# Mutations at the interface of a minibinder with riboflavin synthase

Target, riboflavin synthase from flowering plants (Mesangiospermae): MGGHFVQGHVDSTGEIVSMVPEGDSLWVKVRAPKELMRFVVPKGFIAVDGTSLTVVSVDDEDSCFDFMMVEYTQRKVVIAMKKVGEKVNLEVDILGKYVERLIKGG

Starting minibinder, 94 residues: SNPEEEENPLFSVNVKDRAEHAEDFIARLEAKVKELKKSSSSKKAKKRIAKINRMIKGLKKMQDELRSMLKSDKHYIPVSEFRAMQQRVVKVLQ

The two are predicted to dock like this:
Amino acid sequence: MGGHFVQGHVDSTGEIVSMVPEGDSLWVKVRAPKELMRFVVPKGFIAVDGTSLTVVSVDDEDSCFDFMMVEYTQRKVVIAMKKVGEKVNLEVDILGKYVERLIKGG
Amino acid sequence: SNPEEEENPLFSVNVKDRAEHAEDFIARLEAKVKELKKSSSSKKAKKRIAKINRMIKGLKKMQDELRSMLKSDKHYIPVSEFRAMQQRVVKVLQ
């Protein structure tokens, strides 16, 4: 039933902290666990509720990132049906995890 | 015939963005190799550098594939195809 969305391992949950329309687009800001923020970079790849998205801005102080969904995407994804305060599943880029491991490594 | 690949546009990634992100990963890893070469010549450091270099090579191959797609005017690919590319990069570390 779930259709064609990505089925991966969830790394954590985040919380929607804002949803702001801009023309036909929707800006969404999510607060993520502090430990995940090292994998979240501008132009990075992240899955939010199984939808793969490009990160636009990162706010490390508030542990937040944002992304933008064009109208077409909004009509087809669960995120657009949620509201501020709701939880979302997060899966960070696996390449980012391995790059960090190699840089920080033992 | 009909391929088994993902055809749902909702689950596509932007090829240019993925190539730019790969470039960032490569730059960070190359900087780490340079740092390690300056600060240590131990066997442990050399093994670590070799592993990082394998990752760099895998990422450069992925980047070249993505850039080739852009040259062919292919701006989006299914998420499943990109995840397969990611897994091939990860496998260089095994």
């Amino acid at each position: 039933m779930g259709g064609h969305f990505v089925q991966g391992h969830v790394d954590s949950t985040g919380e929607i902290v804002s949803m702001v329309p801009e023309g036909d687009s929707l800006w969404v800001k999510v607060r993520a666990p502090k430990e995940l923020m090292r994998f979240v970079v501008p132009k990075g790849f992240i899955a939010v509720d199984g939808t793969s998205l490009t990160v636009v801005s990162v706010d490390d102080e508030d542990s937040c990132f944002d992304f933008m969904m064009v109208e077409y995407t909004q009509r087809k994804v669960v995120i657009a049906m949620k509201k501020v305060g709701e939880k979302v599943n997060l899966e960070v880029d696996i390449l980012g995890k391995y790059v960090e491991r190699l840089i920080k490594g033992g | 015939s009909n391929p088994e690949e993902e055809e749902n546009p909702l689950f596509s990634v932007n090829v240019k963005d993925r190539a730019e992100h790969a470039e960032d990963f490569i730059a960070r890893l190359e900087a780490k190799v340079k740092e390690l070469k300056k600060s240590s010549s131990s066997k442990k450091a050399k093994k670590r550098i070799a592993k990082i270099n394998r990752m760099i090579k895998g990422l450069k191959k992925m980047q070249d594939e993505l850039r080739s797609m852009l040259k062919s005017d292919k701006h989006y690919i299914p998420v499943s195809e990109f995840r397969a590319m990611q897994q091939r990069v990860v496998k260089v570390l095994q």

The target site had two main parts. A helix displayed the nonpolar side chains of Ile94, Leu95, Val99, Leu102 and Ile103, with Asp93 just before it. Nearby strands carried Lys43, Phe45, Ser52 and Glu91. The binder met this surface with three helices and an N-terminal loop and strand.

None of these binders was made or assayed, so all structures and effects on binding are predictions. Each design was built on, and compared with, the best sequence up to that point, called the baseline.

## Pro3Asp and Arg18Gln

Pro3Asp and Arg18Gln left predicted affinity about level, and the starting sequence remained the baseline. Binder position 3, in the loop, made no lasting target contact in either form. In helix 1, glutamine reproduced arginine's hydrogen bond to the backbone of target Lys43, suggesting that this contact needed no positive charge.

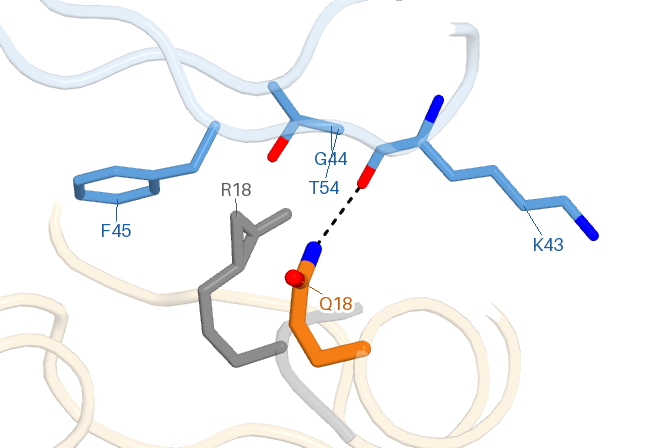
Arg18Gln beside target Lys43 and Phe45, with the old side chain gray, the new one orange and target residues blue. Throughout, dashed lines are the polar contacts of just the one model drawn; the text counts only contacts that most of the models share.

## Arg18Tyr, His21Val and Asp24Met

With Arg18Tyr, His21Val and Asp24Met, all in helix 1, predicted affinity rose, and this design became the baseline. Binder Tyr18 gave up the bond to target Lys43, instead hydrogen-bonding to Asp93 and lying against Leu95. Binder position 21 switched from target Val41 to Lys43, while the new methionine covered Val41, which aspartate had not engaged.

Added nonpolar contact, together with a partner for target Asp93, plausibly outweighed the loss of binder Val13 and Arg83 packing against target Phe45. No single mutation could be credited.

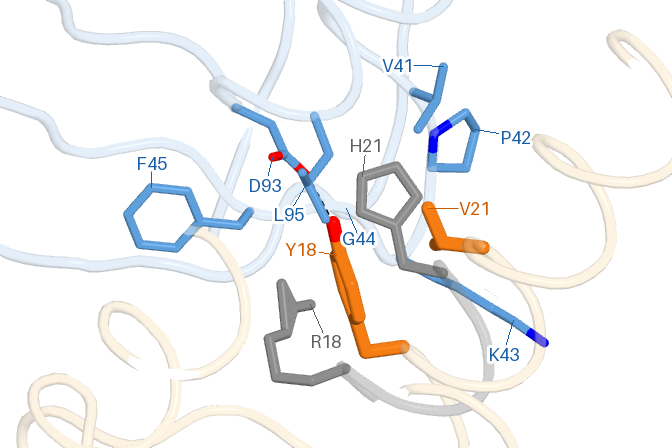
Arg18Tyr and His21Val among target Val41, Lys43, Asp93 and Leu95.

## Phe25His and Met62Trp

Predicted affinity fell with Phe25His and Met62Trp, and neither was kept. In helix 1, histidine retained phenylalanine's contacts with target Leu95 and Val99 but lost Gly96. In helix 2, tryptophan only grazed target Leu95, against which methionine had rested. A more polar ring and a bulkier, stiffer side chain may have fitted this nonpolar patch less well.

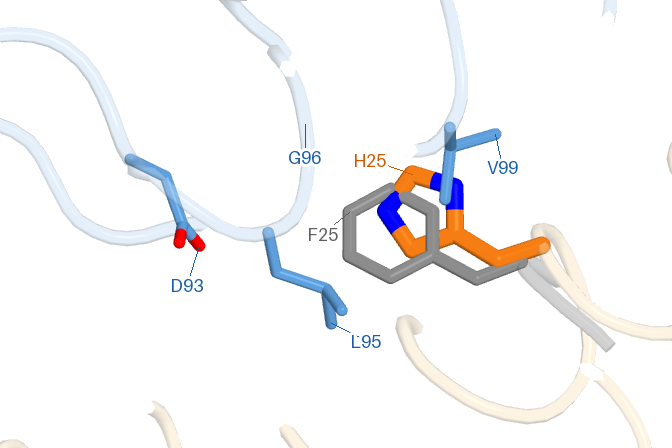
Phe25His near target Leu95, Gly96 and Val99.

## Phe11Leu and Tyr18His

Phe11Leu with Tyr18His brought a steep fall in predicted affinity, so the baseline stood. In the binder's loop, Phe11 had lain against target Gly2, Gly3, Thr51 and Val77, whereas leucine found no stable partner. The shorter ring at binder position 18 met target Gly44 and Phe45 in place of Asp93 and Leu95. The salt bridge from binder Arg83 to target Glu91 also disappeared, so several losses may have contributed.

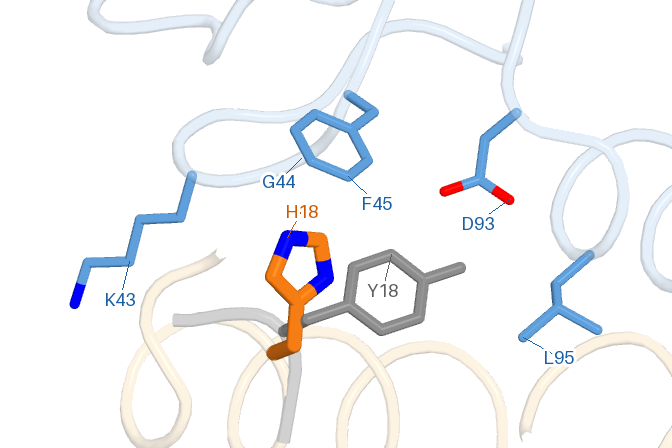
Tyr18His with target Gly44, Phe45, Asp93 and Leu95.

## Arg28Lys, Leu29Tyr and Gln87Asp

Arg28Lys, Leu29Tyr and Gln87Asp were discarded after predicted affinity fell sharply. In helix 1, lysine lacked arginine's salt bridge to target Glu100. The neighboring tyrosine hydrogen-bonded to the target backbone at Tyr98 and Val99, but binder Lys51 and Ile52 lost contact with target Leu102, perhaps through crowding by the larger ring. In helix 3, aspartate gave up only a glancing contact with target Ile94.

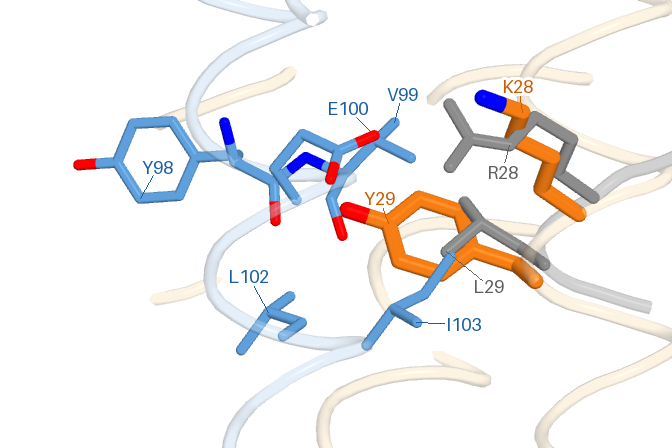
Leu29Tyr and Arg28Lys along target Val99, Glu100, Leu102 and Ile103.

## Phe11Ser and Gln86Leu

Combining Phe11Ser and Gln86Leu sent predicted affinity far below the baseline, which was retained. The small, polar serine held none of the loop phenylalanine's contacts. In helix 3, leucine still touched target Ile94 and Leu95 but could not supply glutamine's hydrogen bond to Asp93. Either loss could have been responsible.

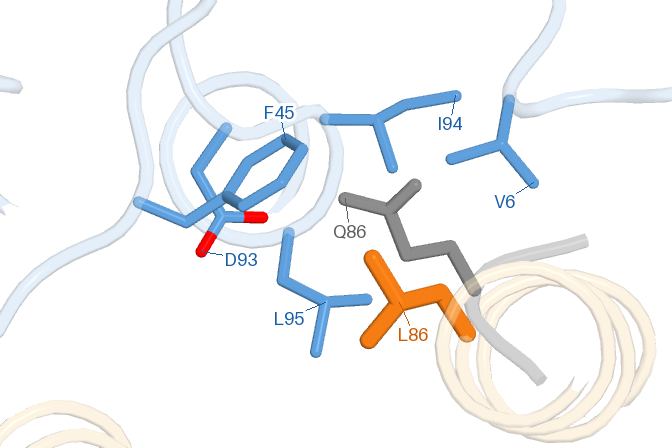
Gln86Leu beside target Asp93, Ile94 and Leu95.

## Phe11Ala, Asp17Arg and Glu20Arg

For Phe11Ala, Asp17Arg and Glu20Arg, predicted affinity fell greatly, and none was adopted. Alanine lost the packing of the loop's aromatic ring. In helix 1, binder Asp17 and Glu20 had both touched target Lys43, the glutamate through a salt bridge. Neither arginine did so, consistent with repulsion between positive charges.

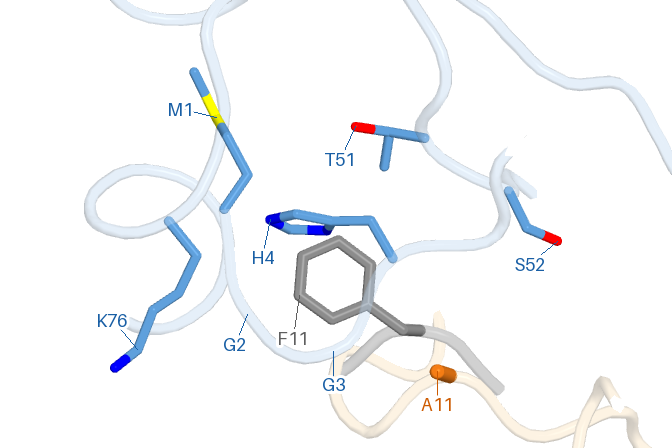
Phe11Ala near target Gly2, Gly3, His4 and Thr51.

## Lys32Arg and Phe82Glu

Lys32Arg and Phe82Glu produced a large fall in predicted affinity and were set aside. In helix 1, arginine preserved lysine's packing and backbone hydrogen bond at target Ile103. In helix 3, glutamate still touched target Phe45. The contacts therefore explained little, although replacing an aromatic partner of that ring with a carboxylate may have carried a desolvation cost.

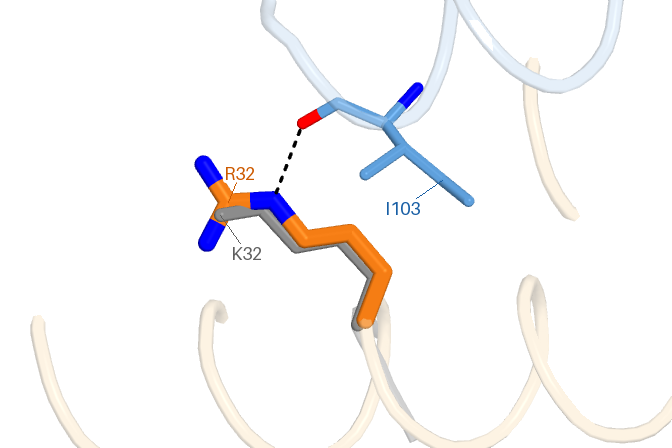
Lys32Arg next to target Ile103.

## Leu10Ile, Leu59Tyr and Gln86Trp

With Leu10Ile, Leu59Tyr and Gln86Trp, predicted affinity fell steeply, leaving the baseline in place. Previously, binder Leu10 in the loop had touched target Tyr72, Thr73 and Lys76, binder Leu59 in helix 2 had brushed target Leu95 and Val99, and binder Gln86 had bonded to target Asp93. The variant could not be placed reliably, so its contacts were unknown and crowding by the added rings remained a conjecture.

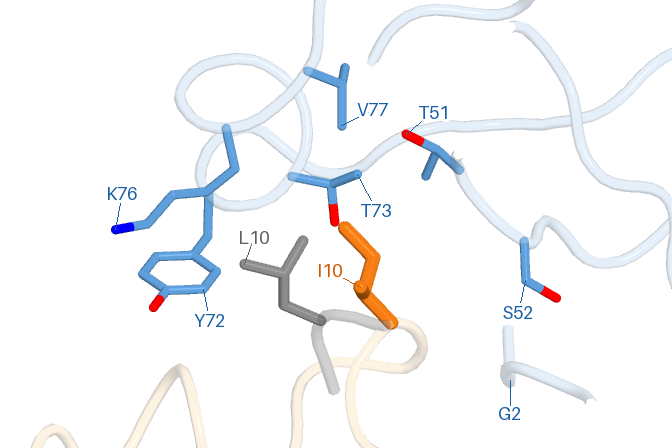
Leu10Ile with target Tyr72, Thr73 and Lys76.

## Phe11Trp, Leu29Arg and Val79Ala

Phe11Trp, Leu29Arg and Val79Ala lowered predicted affinity greatly and were not kept. The binder shifted on the target. Its Arg29 paired with target Glu91, whereas leucine had lain against Val99 and Leu102. The loop tryptophan moved to target Pro42, and alanine in helix 3 lost valine's contact with target Ser52. A charge facing the nonpolar target helix may have encouraged the rearrangement.

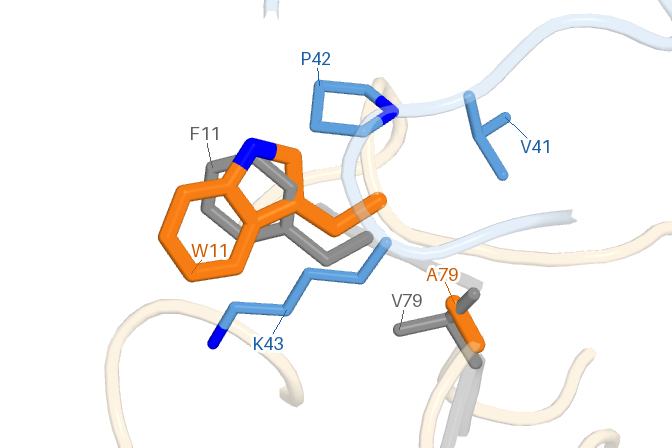
Phe11Trp and Val79Ala near target Val41, Pro42 and Lys43, with the old binder laid onto the new pose.

## Asn8Ser, Asp17Gln and Glu20Tyr

Predicted affinity fell sharply with Asn8Ser, Asp17Gln and Glu20Tyr, and the baseline held. The loop serine only brushed target Tyr72. Glutamine left target Lys43 to hydrogen-bond with Thr54, while tyrosine touched Lys43 without glutamate's salt bridge. Binder Val21 and Met24 also lost their packing. The new hydrogen bond apparently could not compensate.

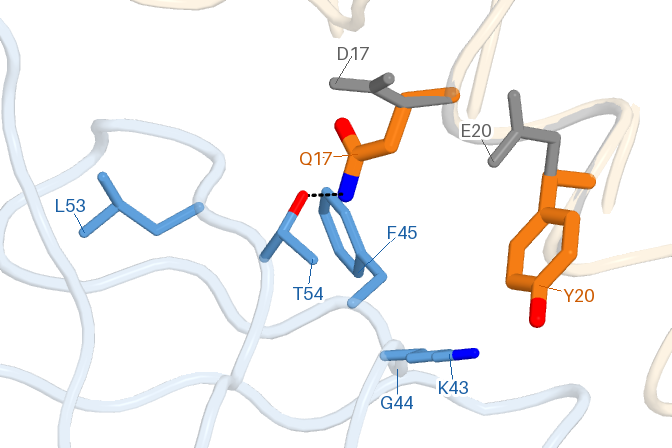
Asp17Gln and Glu20Tyr near target Lys43 and Thr54, with the old binder superimposed on the new pose.

## Glu6Ala and Arg83Glu

Glu6Ala and Arg83Glu made predicted affinity fall and were dropped. Binder position 6, in the loop, engaged the target in neither form. In helix 3, arginine had touched target Val6 and formed a salt bridge with Glu91; glutamate did neither, as expected for an acid placed near another acid.

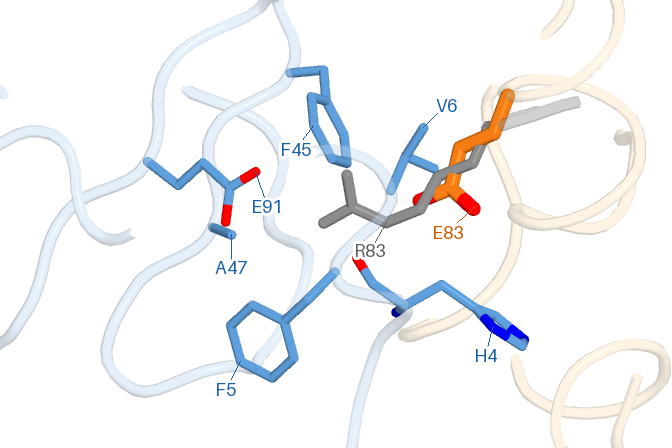
Arg83Glu with target Val6, Phe45 and Glu91.

## Glu6Ala and Ala45Asp

Pairing Glu6Ala with Ala45Asp left predicted affinity essentially unchanged, and the baseline stayed. Neither the loop position nor the helix 2 position had a persistent target contact, before or after. The apparent tolerance of Glu6Ala pointed to Arg83Glu as the cause of the preceding fall.

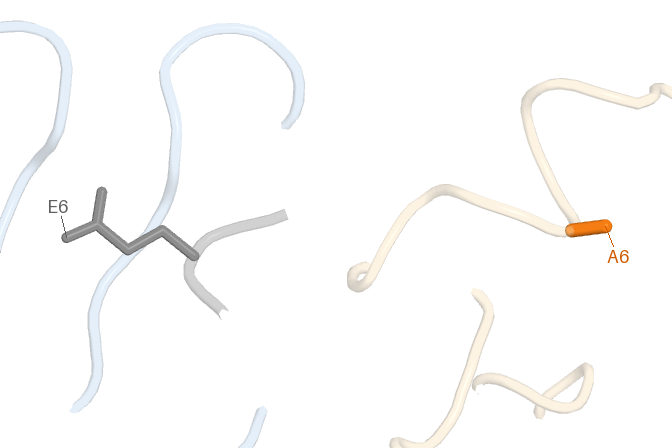
Glu6Ala, with the old binder laid onto the new pose and no target residue near enough to draw.

## Gly58Gln and Gln86Glu

A fall in predicted affinity followed Gly58Gln and Gln86Glu, so neither was carried forward. Binder position 58, in helix 2, remained unengaged. Glutamate kept glutamine's packing against target Ile94 and Leu95, but replaced the hydrogen bond to Asp93 with a nearby negative charge. Since the two side chains are similar in shape, repulsion was the likeliest explanation.

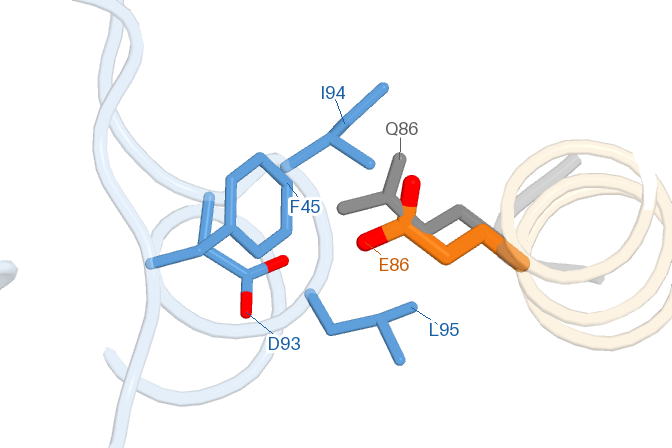
Gln86Glu beside target Asp93, Ile94 and Leu95.

## Leu29Phe, Arg48Ile and Lys51Trp

Leu29Phe, Arg48Ile and Lys51Trp were rejected after a large fall in predicted affinity. All three original residues had met target Leu102: leucine from helix 1 and lysine from helix 2 by packing, and arginine, also from helix 2, by hydrogen bonding to the backbone there and at Ile103. Isoleucine's side chain cannot make such bonds, but without a dependable model of the complex the cause stayed uncertain.

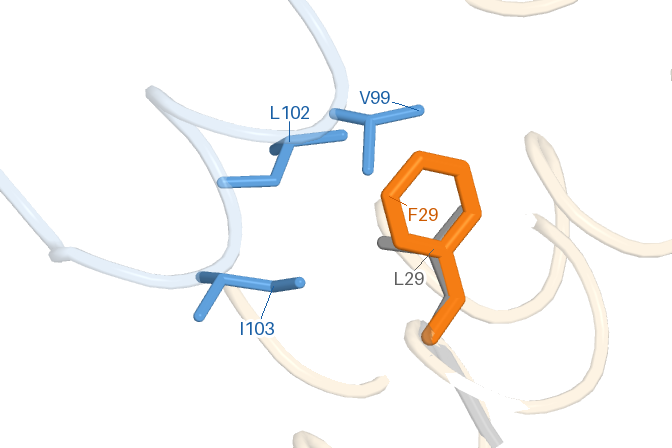
Leu29Phe near target Val99, Leu102 and Ile103, with the variant laid onto the baseline's pose.

## Arg28Gly and Val79Trp

With Arg28Gly and Val79Trp, predicted affinity fell far, and the baseline was retained. Tryptophan kept valine's contact with target Ser52 and added Phe45. Glycine, however, lost the salt bridge to target Glu100 and most of the contact with Ile103. Its flexibility may also have destabilized binder helix 1.

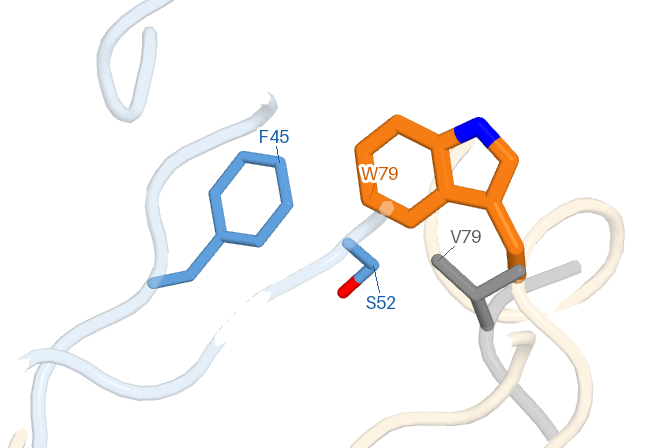
Val79Trp beside target Phe45 and Ser52.

## Phe25Arg and Val90Ile

Predicted affinity rose with Phe25Arg and Val90Ile, and both entered the baseline. Arginine surrendered phenylalanine's contacts with target Leu95 and Gly96, kept Val99, and formed a salt bridge with Asp93. In helix 3, isoleucine retained target Ile94 and Tyr98 and also reached Leu95. Binder Leu10 gained a backbone hydrogen bond to target Ser52.

The mutations may have been complementary, one pairing with the acid while the other restored nonpolar cover. The earlier histidine at binder position 25 had made no such salt bridge, although neither replacement was examined alone.

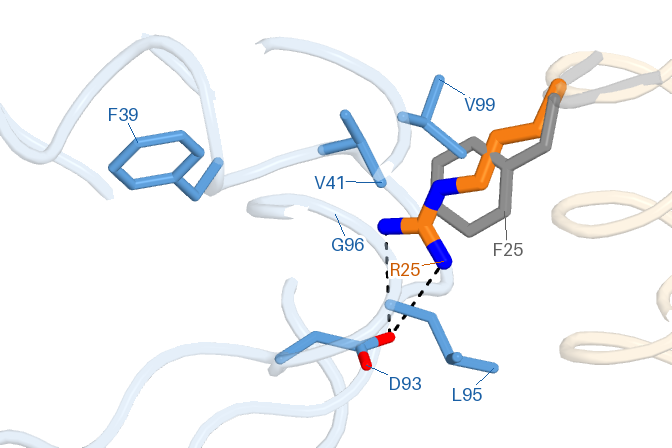
Phe25Arg among target Asp93, Leu95, Gly96 and Val99.

## Tyr18Gln, Phe82Tyr and Gln86Arg

Tyr18Gln, Phe82Tyr and Gln86Arg lowered predicted affinity from the new baseline and were not adopted. Glutamine bonded to the backbone of target Lys43 instead of to Asp93. Binder Tyr82 and Arg86 kept their predecessors' packing and engaged target Asp93 through a hydrogen bond and a salt bridge, respectively, but binder Arg25 lost its own bridge. The new partners seemed to displace the old ones rather than add to them.

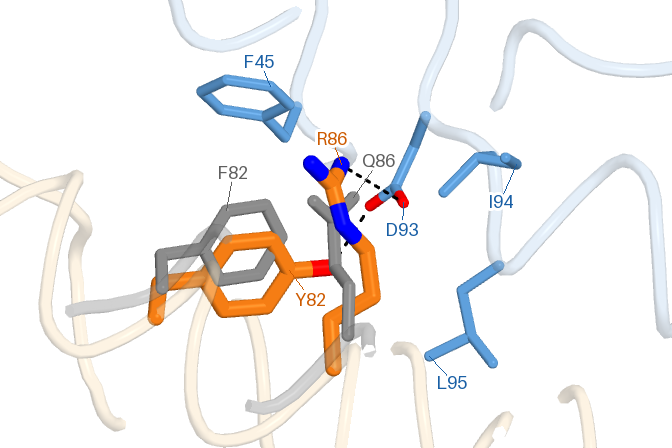
Gln86Arg and Phe82Tyr with target Phe45, Asp93, Ile94 and Leu95.

## The final design and the target's preferences

The best design carried Arg18Tyr, His21Val, Asp24Met, Phe25Arg and Val90Ile, and its predicted affinity was far above that of the start. Its interface was modelled with confidence.

Final sequence: SNPEEEENPLFSVNVKDYAEVAEMRIARLEAKVKELKKSSSSKKAKKRIAKINRMIKGLKKMQDELRSMLKSDKHYIPVSEFRAMQQRVIKVLQ

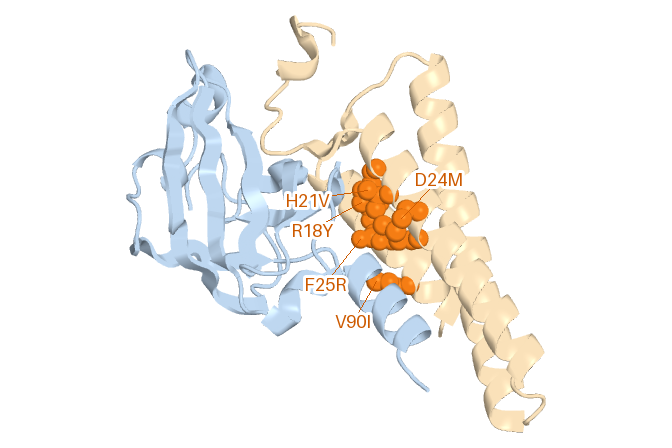
The final complex, with the target pale blue, the binder pale orange and side chains that differ from the start as orange spheres.

The predictions favored nonpolar cover for the target helix from Ile94 to Ile103, supplied by binder Leu29, Ile52, Met55, Met62, Val89, Ile90 and Leu93. They also favored binder Val21 and Met24 over target Val41, binder Phe82 against target Phe45, and Leu10 and Phe11 in the binder's loop. Every design that replaced Phe11 lost much predicted affinity, though each carried other mutations.

Around this packing, the preferred designs matched the target's charges. Target Asp93 received hydrogen bonds from binder Tyr18 and Gln86 and a salt bridge from binder Arg25. Binder Glu20, Arg28 and Arg83 paired with target Lys43, Glu100 and Glu91, respectively.

The predictions argued against breaking those pairs, placing an acid beside target Asp93 or Phe45, or introducing bulky rings at binder positions 29, 59, 62 and 86. Because the mutations came in groups, these preferences for individual positions remained inferences.